# Mutating a nanobody against a Nakamurella alba helicase-associated domain

Target, a helicase-associated domain-containing protein from Nakamurella alba (possibly a single domain of it): MVKGEQTLDGDDARWSLHLEAVAEHVARTGRLPSMAKGVDPQERSLGYWINNQRRAHSIGLLHPHRVRRLNAAVPIWYDRFMHRGPRARG

Starting nanobody: QVQLVESGGGSVQAGGSLRLSCAASGRTSSIRRIAWFRQAPGKERENVAVIFWRLGFTYYAESVKGRFTISRDNAKNTVYLQMNSLKPEDTAVYYCAAAVPSSRPSLRPSSFDYWGQGTQVTVSS

Backbone model:
Amino acid sequence: MVKGEQTLDGDDARWSLHLEAVAEHVARTGRLPSMAKGVDPQERSLGYWINNQRRAHSIGLLHPHRVRRLNAAVPIWYDRFMHRGPRARG
Amino acid sequence: QVQLVESGGGSVQAGGSLRLSCAASGRTSSIRRIAWFRQAPGKERENVAVIFWRLGFTYYAESVKGRFTISRDNAKNTVYLQMNSLKPEDTAVYYCAAAVPSSRPSLRPSSFDYWGQGTQVTVSS
């Protein structure tokens, strides 16, 4: 089953704007955006966003298509360290 | 620092096809997204299609979905809009626009910092 994976609906387009911003952050810094209080608000917002994707994935609620897109664009987004204790729940 | 030049506009009968081109030059490595917008007389400029430059994904407005295809040629820094099954309501000036890292994360016109001059598409009955 091919295609449709590359064409986004409106919800996926908005999701992709966040994916794009996270990918750019990682490209610039080498690490995922942080939720820590010391970072600027834009980075902290991206940190919450990526944490939500990681949590959704860990409980099987993240659509496989989005998992593939995260794997491709932000390879470090999910690894064994996510199971040890992610950032505080919001 | 990004220049965009549209071409390929013209007149066509309803049901026909046109292919628009948007050639990008300058600091093209900074492009995050390229979008096609259109503006019909008396209407606000509206998003038609978007390609996420690095990610390779596309988005289409509902009014054109299934009829229009956005694509890119990496070798030429060129984005295309293939418009099939054209209707009179597709008549508009079409613009390509580019978003860069400092752009707002939205698909509204205000979130695109570089614009082409526009190319007219006229679809007659």

The site combined a helical face of the target, including A13, S16, L17, L19, E20 and E24, with a loop carrying Q6, T7 and L8. In the starting nanobody, CDR1 residues R32 and R33 faced the glutamates, CDR2 spanned helix and loop, and L107 of CDR3 touched target L17.

All structures and outcomes here are model predictions, and none has been checked by experiment. Numbering is sequential along each chain and follows no antibody scheme. Each round made one nanobody mutation in the reference, meaning the best design up to that point.

## Round 1: R33M

R33M, in CDR1, was expected to reduce affinity. The arginine had rested against target L17 and E20 and formed a salt bridge with E20. Methionine offers a long, flexible chain without the charge, so losing that bridge was a plausible cause. The variant could not be placed reliably on the target.

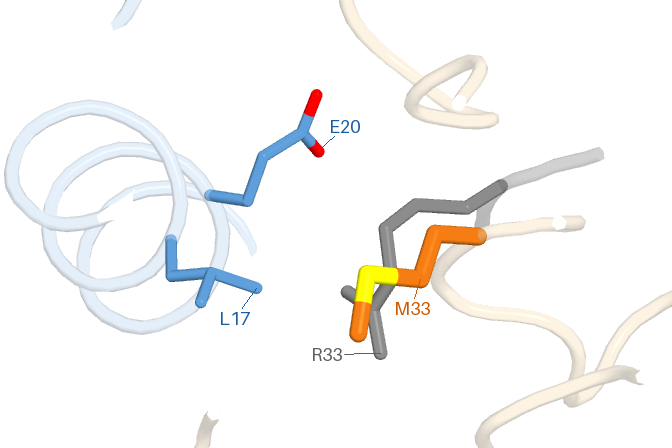
R33M near target L17 and E20, with the old side chain in gray, the new one in orange and target residues in blue. These views use one predicted model apiece and draw its polar contacts as dashes; the description keeps to bonds found in a majority of the models.

## Round 2: R33K

Lysine at the same position was also predicted to reduce affinity. It preserved the positive charge, yet no dependable binding arrangement emerged. Charge alone therefore seemed insufficient: arginine's longer reach and flat guanidinium group may have let it pair with target E20 while covering L17.

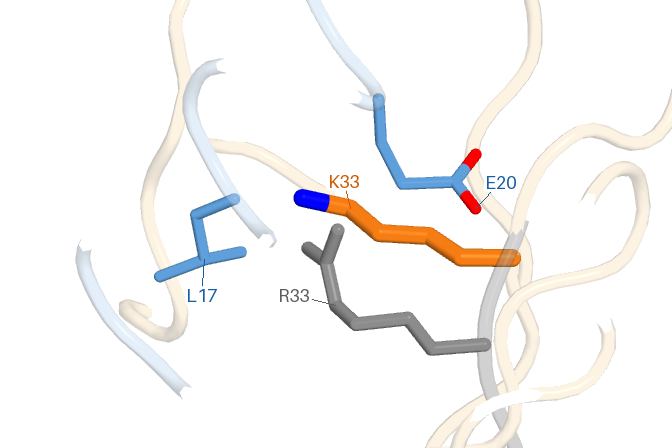
R33K with target L17 and E20.

## Round 3: R33Y

Lower affinity was expected for R33Y. An aromatic ring could in principle cover target L17, but tyrosine cannot form a salt bridge with E20. The modelled complex was too uncertain to show what it touched, and the starting design remained the reference.

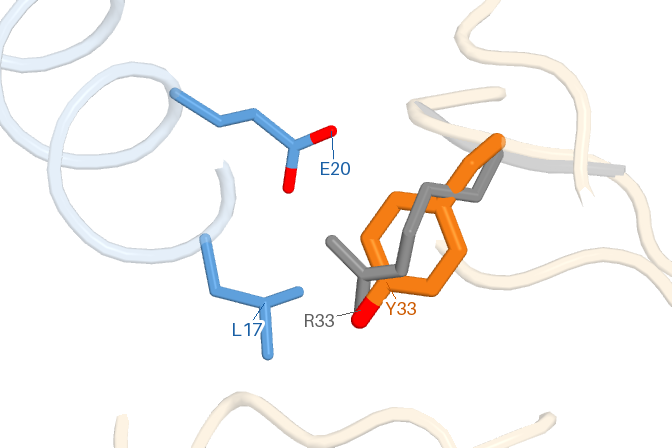
R33Y, laid onto the earlier design's pose, with target L17 and E20.

## Round 4: F52Y

F52Y, in CDR2, was predicted to reduce affinity. The phenylalanine had lain against target L8, S16, L17 and E20. Tyrosine adds only a hydroxyl, which may have been crowded or left without a hydrogen-bond partner, although the variant's placement was too doubtful to tell.

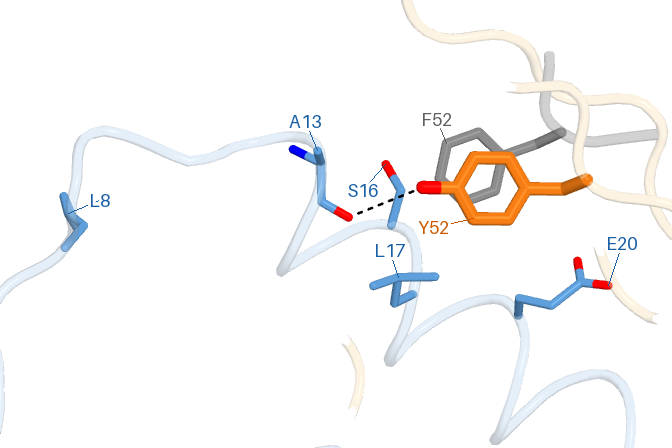
F52Y among target L8, A13, S16, L17 and E20.

## Round 5: P105L

P105L, in CDR3, was expected to enhance affinity greatly. Proline had only grazed target L17, whereas leucine settled against both L17 and H18. The nanobody also repositioned: its N47 and V50 met target L8, and its F57 reached L19. In exchange, binder R32, F52 and F57 lost touch with target E20, L8 and Q6, respectively.

Leucine probably buried more nonpolar surface, and removing proline's backbone constraint may have helped the loop adjust. This variant became the reference.

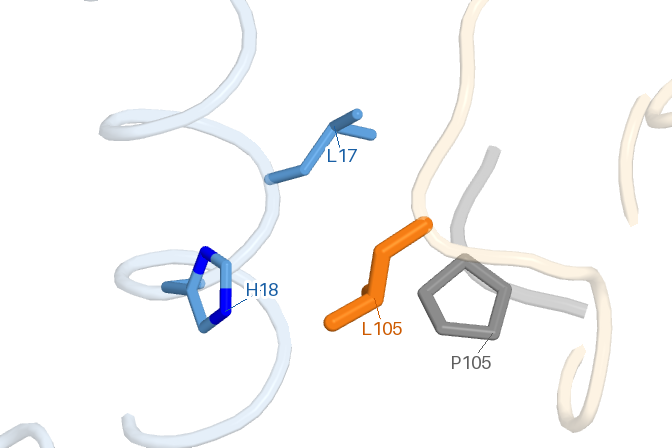
P105L with target L17 and H18.

## Round 6: Y59K

The CDR2 mutation Y59K was expected to reduce affinity. In the new reference, tyrosine lay along target D12, A13 and S16, hydrogen bonding to S16, R69 and the D12 backbone. Lysine kept the A13 contact and made salt bridges with target D9 and D12, but sat near the positive R69. Binder L55 gained target A73, while V50 lost L8. The new ion pairs apparently could not replace the ring and its hydrogen bonds.

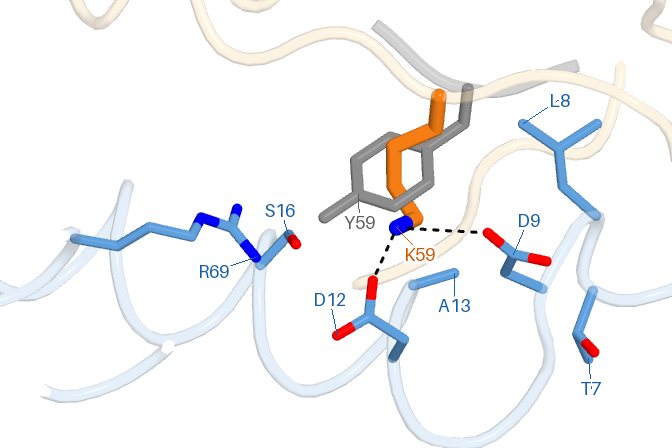
Y59K near target D9, D12, A13, S16 and R69.

## Round 7: R32Q

Predicted affinity was essentially unchanged by R32Q in CDR1. Arginine's salt bridge with target E24 gave way to a glutamine contact with E20. As the nanobody moved, its F52 picked up target L8 and A13 and its F57 regained Q6, while binder N47 and V50 left L8 and R33 lost its packing against E20. These changes may have balanced out. R32 was retained.

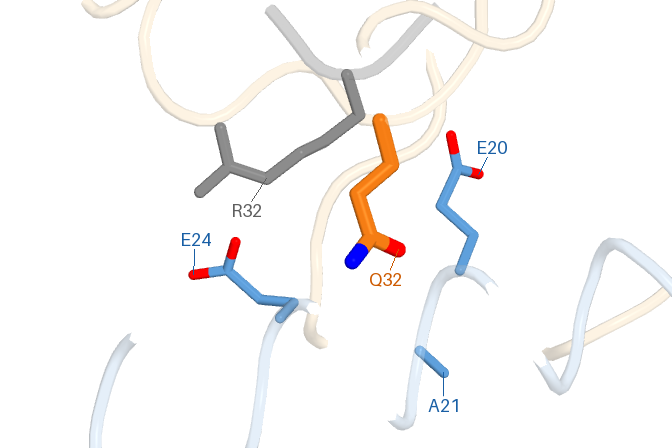
R32Q with target E20, A21 and E24.

## Round 8: F52H

A large reduction in affinity was predicted for F52H. Phenylalanine now covered target S16, L17 and E20. Histidine's smaller, more polar ring probably suited that patch poorly, though no trustworthy complex was available to show its contacts.

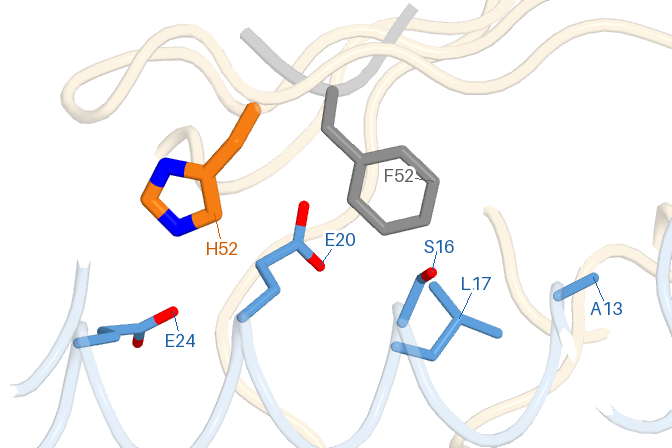
F52H near target S16, L17 and E20.

## Round 9: F52W

F52W was expected to leave affinity about the same. Tryptophan kept target S16, L17 and E20 and extended to L8 and A13. The nanobody shifted, bringing its F57 onto target L8 and letting its T58 hydrogen bond to T7 and the Q6 backbone. However, binder N47 and V50 lost L8, and R33 packed less against E20. The larger ring seemed to trade one set of contacts for another, and it was not carried forward.

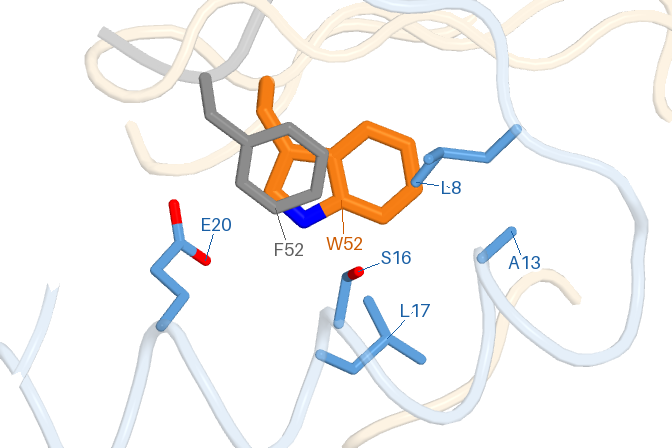
F52W with target L8, A13, S16, L17 and E20.

## Round 10: R32N

Asparagine at position 32 was predicted to reduce affinity. It touched target E20 and replaced the E24 salt bridge with a hydrogen bond. The nanobody moved, separating its N47 and V50 from target L8 and breaking the bond from its Y59 to the D12 backbone. Since glutamine had been tolerated, lost charge was an incomplete explanation, and the shorter side chain may have forced a poorer fit.

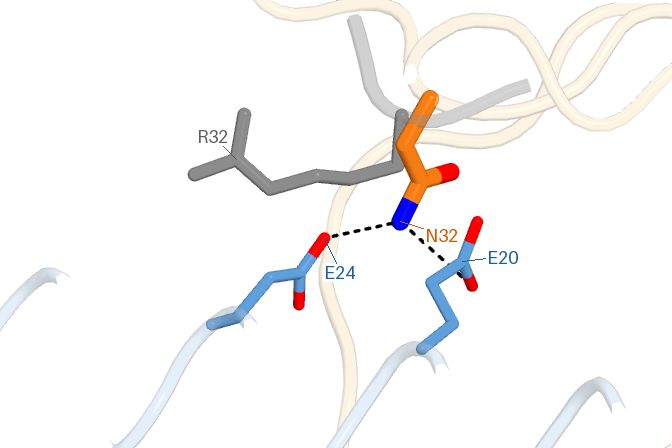
R32N with target E20 and E24.

## Round 11: Y59R

Y59R was expected to reduce affinity. Arginine formed a salt bridge with target D12 but gave up tyrosine's hydrogen bonds and its contacts with A13 and S16, and it approached the like-charged R69. Binder L107 gained target A13, while V50 lost L8. As with lysine, a flexible cation seemed a poor substitute for a ring that both packed and hydrogen bonded.

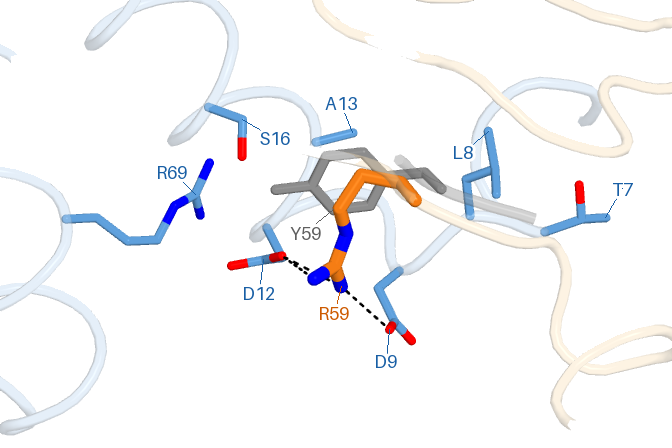
Y59R near target D12, A13, S16 and R69.

## Round 12: F52R

With F52R, predicted affinity was sharply reduced. Although target E20 offered a possible charge partner, the variant had no reliable placement. The flat, nonpolar cover that phenylalanine gave to target S16, L17 and E20 was probably worth more than an added charge.

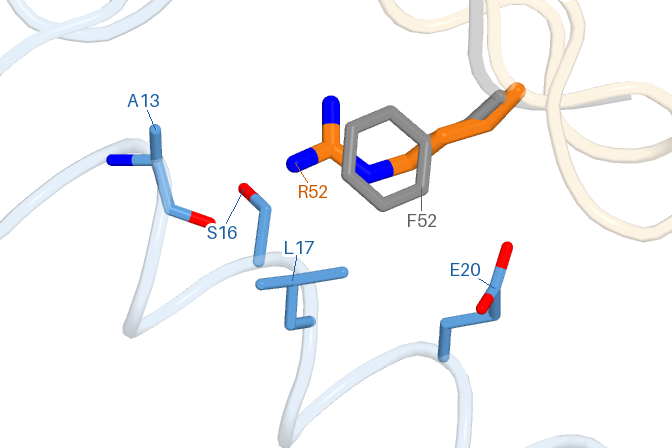
F52R, laid onto the earlier design's pose, with target A13, S16, L17 and E20.

## Round 13: F52K

F52K was likewise expected to reduce affinity severely, and its position on the target was again unresolved. Lysine lacks a ring to lay over target S16 and L17, and its charged tip is costly to bury. The result supported reading this spot as a packing site despite the neighbouring E20.

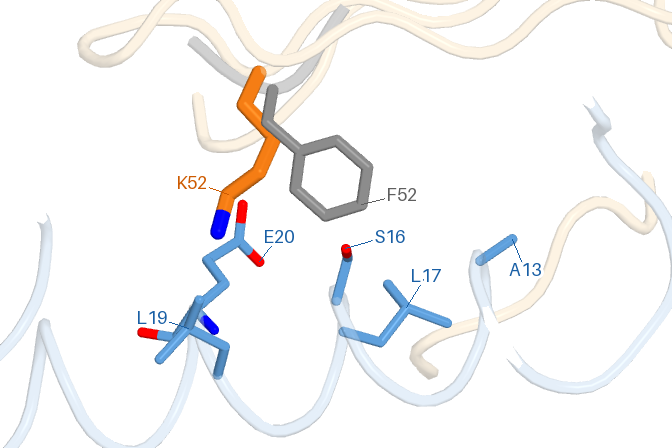
F52K, laid onto the earlier design's pose, near target S16, L17 and E20.

## Round 14: F57R

F57R, in CDR2, was expected to enhance affinity. Phenylalanine had touched target L19 and R69. Arginine gave up L19, stayed against R69 despite their like charges, and formed a salt bridge with D12. Binder L55, Y59 and P101 gained contacts with target S16, Q6 and E24, respectively, while Y59 lost its hydrogen bond to R69.

Here an arginine reached D12 with binder Y59 still in place, which may explain the contrast with Y59R. The variant became the reference.

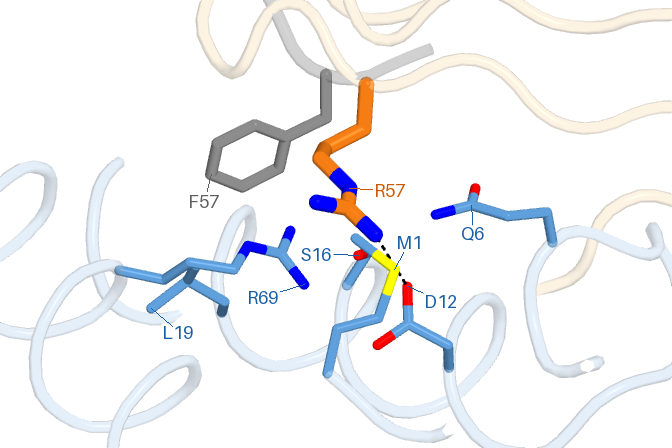
F57R near target D12, L19 and R69.

## Round 15: P109E

No appreciable change in affinity was predicted for P109E in CDR3. Neither proline nor glutamate made lasting contact with the target, so the added charge presumably had little to act on. The reference kept P109.

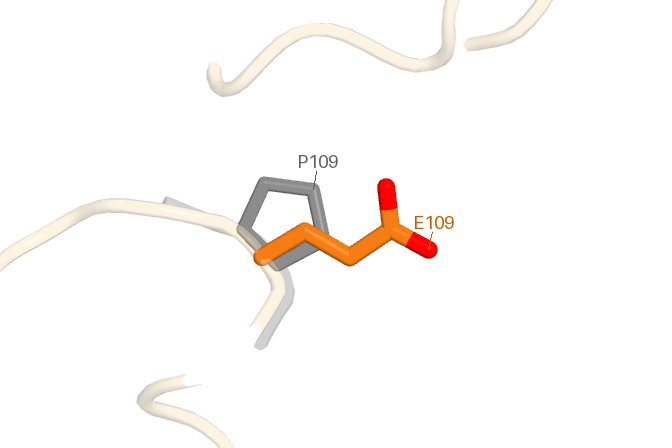
P109E, with no target residue close enough to be drawn.

## Round 16: R32H

R32H was expected to reduce affinity greatly. Histidine made a hydrogen bond to target E24 in place of the salt bridge, and the nanobody reoriented. Its R54, L55 and R57 gained target E24, A23 and E20, respectively, but its N47 left L8 and its R33 lost both packing and salt bridge with E20. The shorter, stiffer side chain may have cost most by dislodging its neighbour R33.

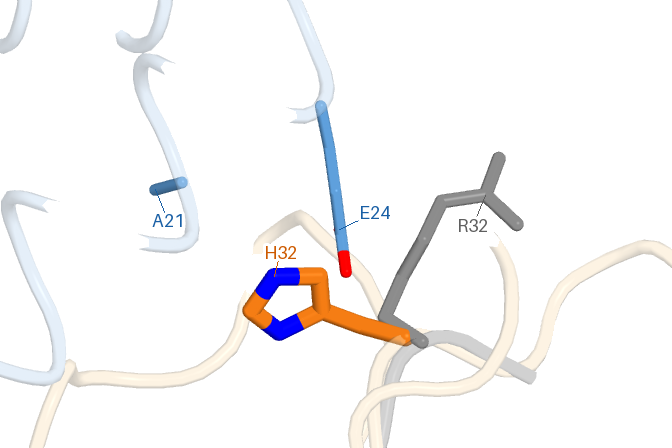
R32H with target A21 and E24, the old binder laid onto the new pose.

## Round 17: L105F

Expected affinity held roughly steady with L105F. In this reference, leucine's contact was with target A21, while phenylalanine also reached H18 and L46. The wider contact brought no clear benefit, suggesting that either hydrophobic side chain could serve. Leucine was kept.

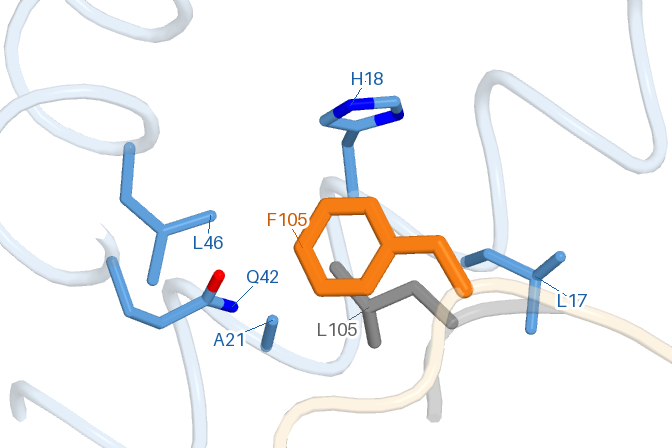
L105F near target H18, A21 and L46.

## Round 18: S103G

S103G, in CDR3, was predicted to enhance affinity. Serine had made no persistent target contact, whereas the glycine backbone hydrogen bonded to target Q42. Binder L105 lost its contact with target A21. Glycine allows backbone angles that other residues disfavor, which may have let the loop turn toward Q42. The mutation was carried into the reference.

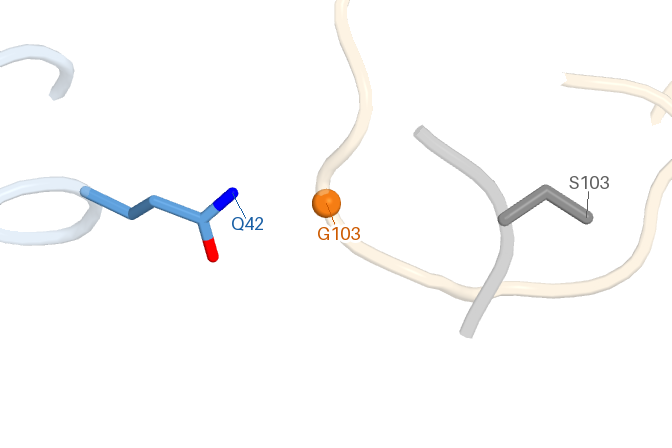
S103G with target Q42, the old binder laid onto the new pose.

## Round 19: F52W

On this reference, F52W was expected to reduce affinity substantially. Tryptophan again added target L8 and A13 to S16 and L17, but this time lost E20. The nanobody shifted so that its R57 met target L8 and its T58 bonded to Q6 and T7, while binder N47 and V50 left L8 and Y59 left Q6.

The mutation had been neutral in round 9, before F57R and S103G were added. The rearrangement may have disturbed the fit those mutations provided, though neither could be singled out.

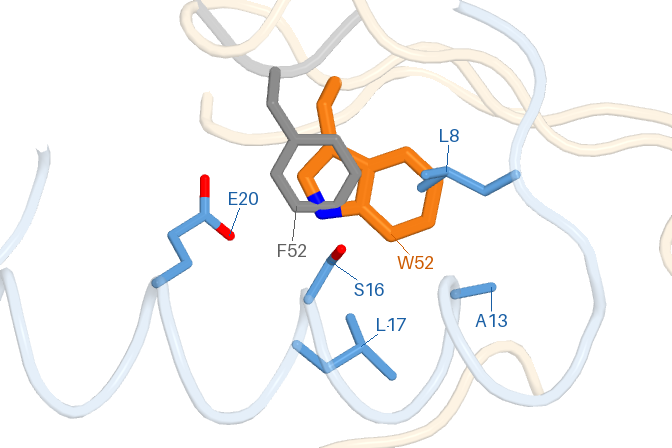
F52W with target L8, A13, S16, L17 and E20.

## The final design and what the target wants

The best design was the round 18 variant, carrying F57R, S103G and P105L. Its interface was modelled with confidence, and its expected affinity was far above that of the start.

Final nanobody: QVQLVESGGGSVQAGGSLRLSCAASGRTSSIRRIAWFRQAPGKERENVAVIFWRLGRTYYAESVKGRFTISRDNAKNTVYLQMNSLKPEDTAVYYCAAAVPSGRLSLRPSSFDYWGQGTQVTVSS

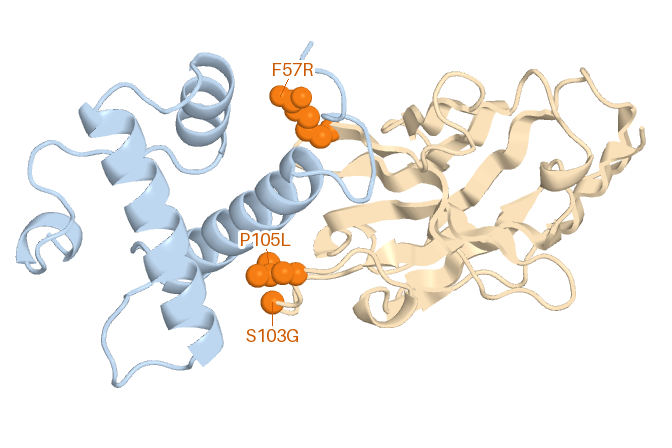
The whole final complex, with the target in pale blue, the nanobody in pale orange and side chains differing from the start as orange spheres.

On the target helix, the predictions favored nonpolar cover around L17 with arginines at the neighbouring glutamates. Binder F52 lay over target S16, L17 and E20, and R33 paired with E20. No replacement improved on either. Binder R32 paired with target E24, and glutamine was its only tolerated substitute among those tried. In CDR3, the predictions favored leucine or phenylalanine at 105, near target H18, and glycine at 103 for a backbone bond to Q42.

Toward the target loop, they favored tyrosine at binder position 59, hydrogen bonded to target D12 and S16. Binder N47 and V50 covered target L8, and Y60 made backbone bonds with Q6 and L8. Arginine was preferred to phenylalanine at 57, although its D12 salt bridge was absent from the final model and may not be the whole reason.

The predictions argued against methionine, lysine or tyrosine at 33, asparagine or histidine at 32, and positive charges at 59. At 52 they disfavored polar or charged side chains, and also tryptophan once the rest of the interface had changed. A new salt bridge or a wider contact did not by itself improve predicted affinity, especially when it displaced existing contacts.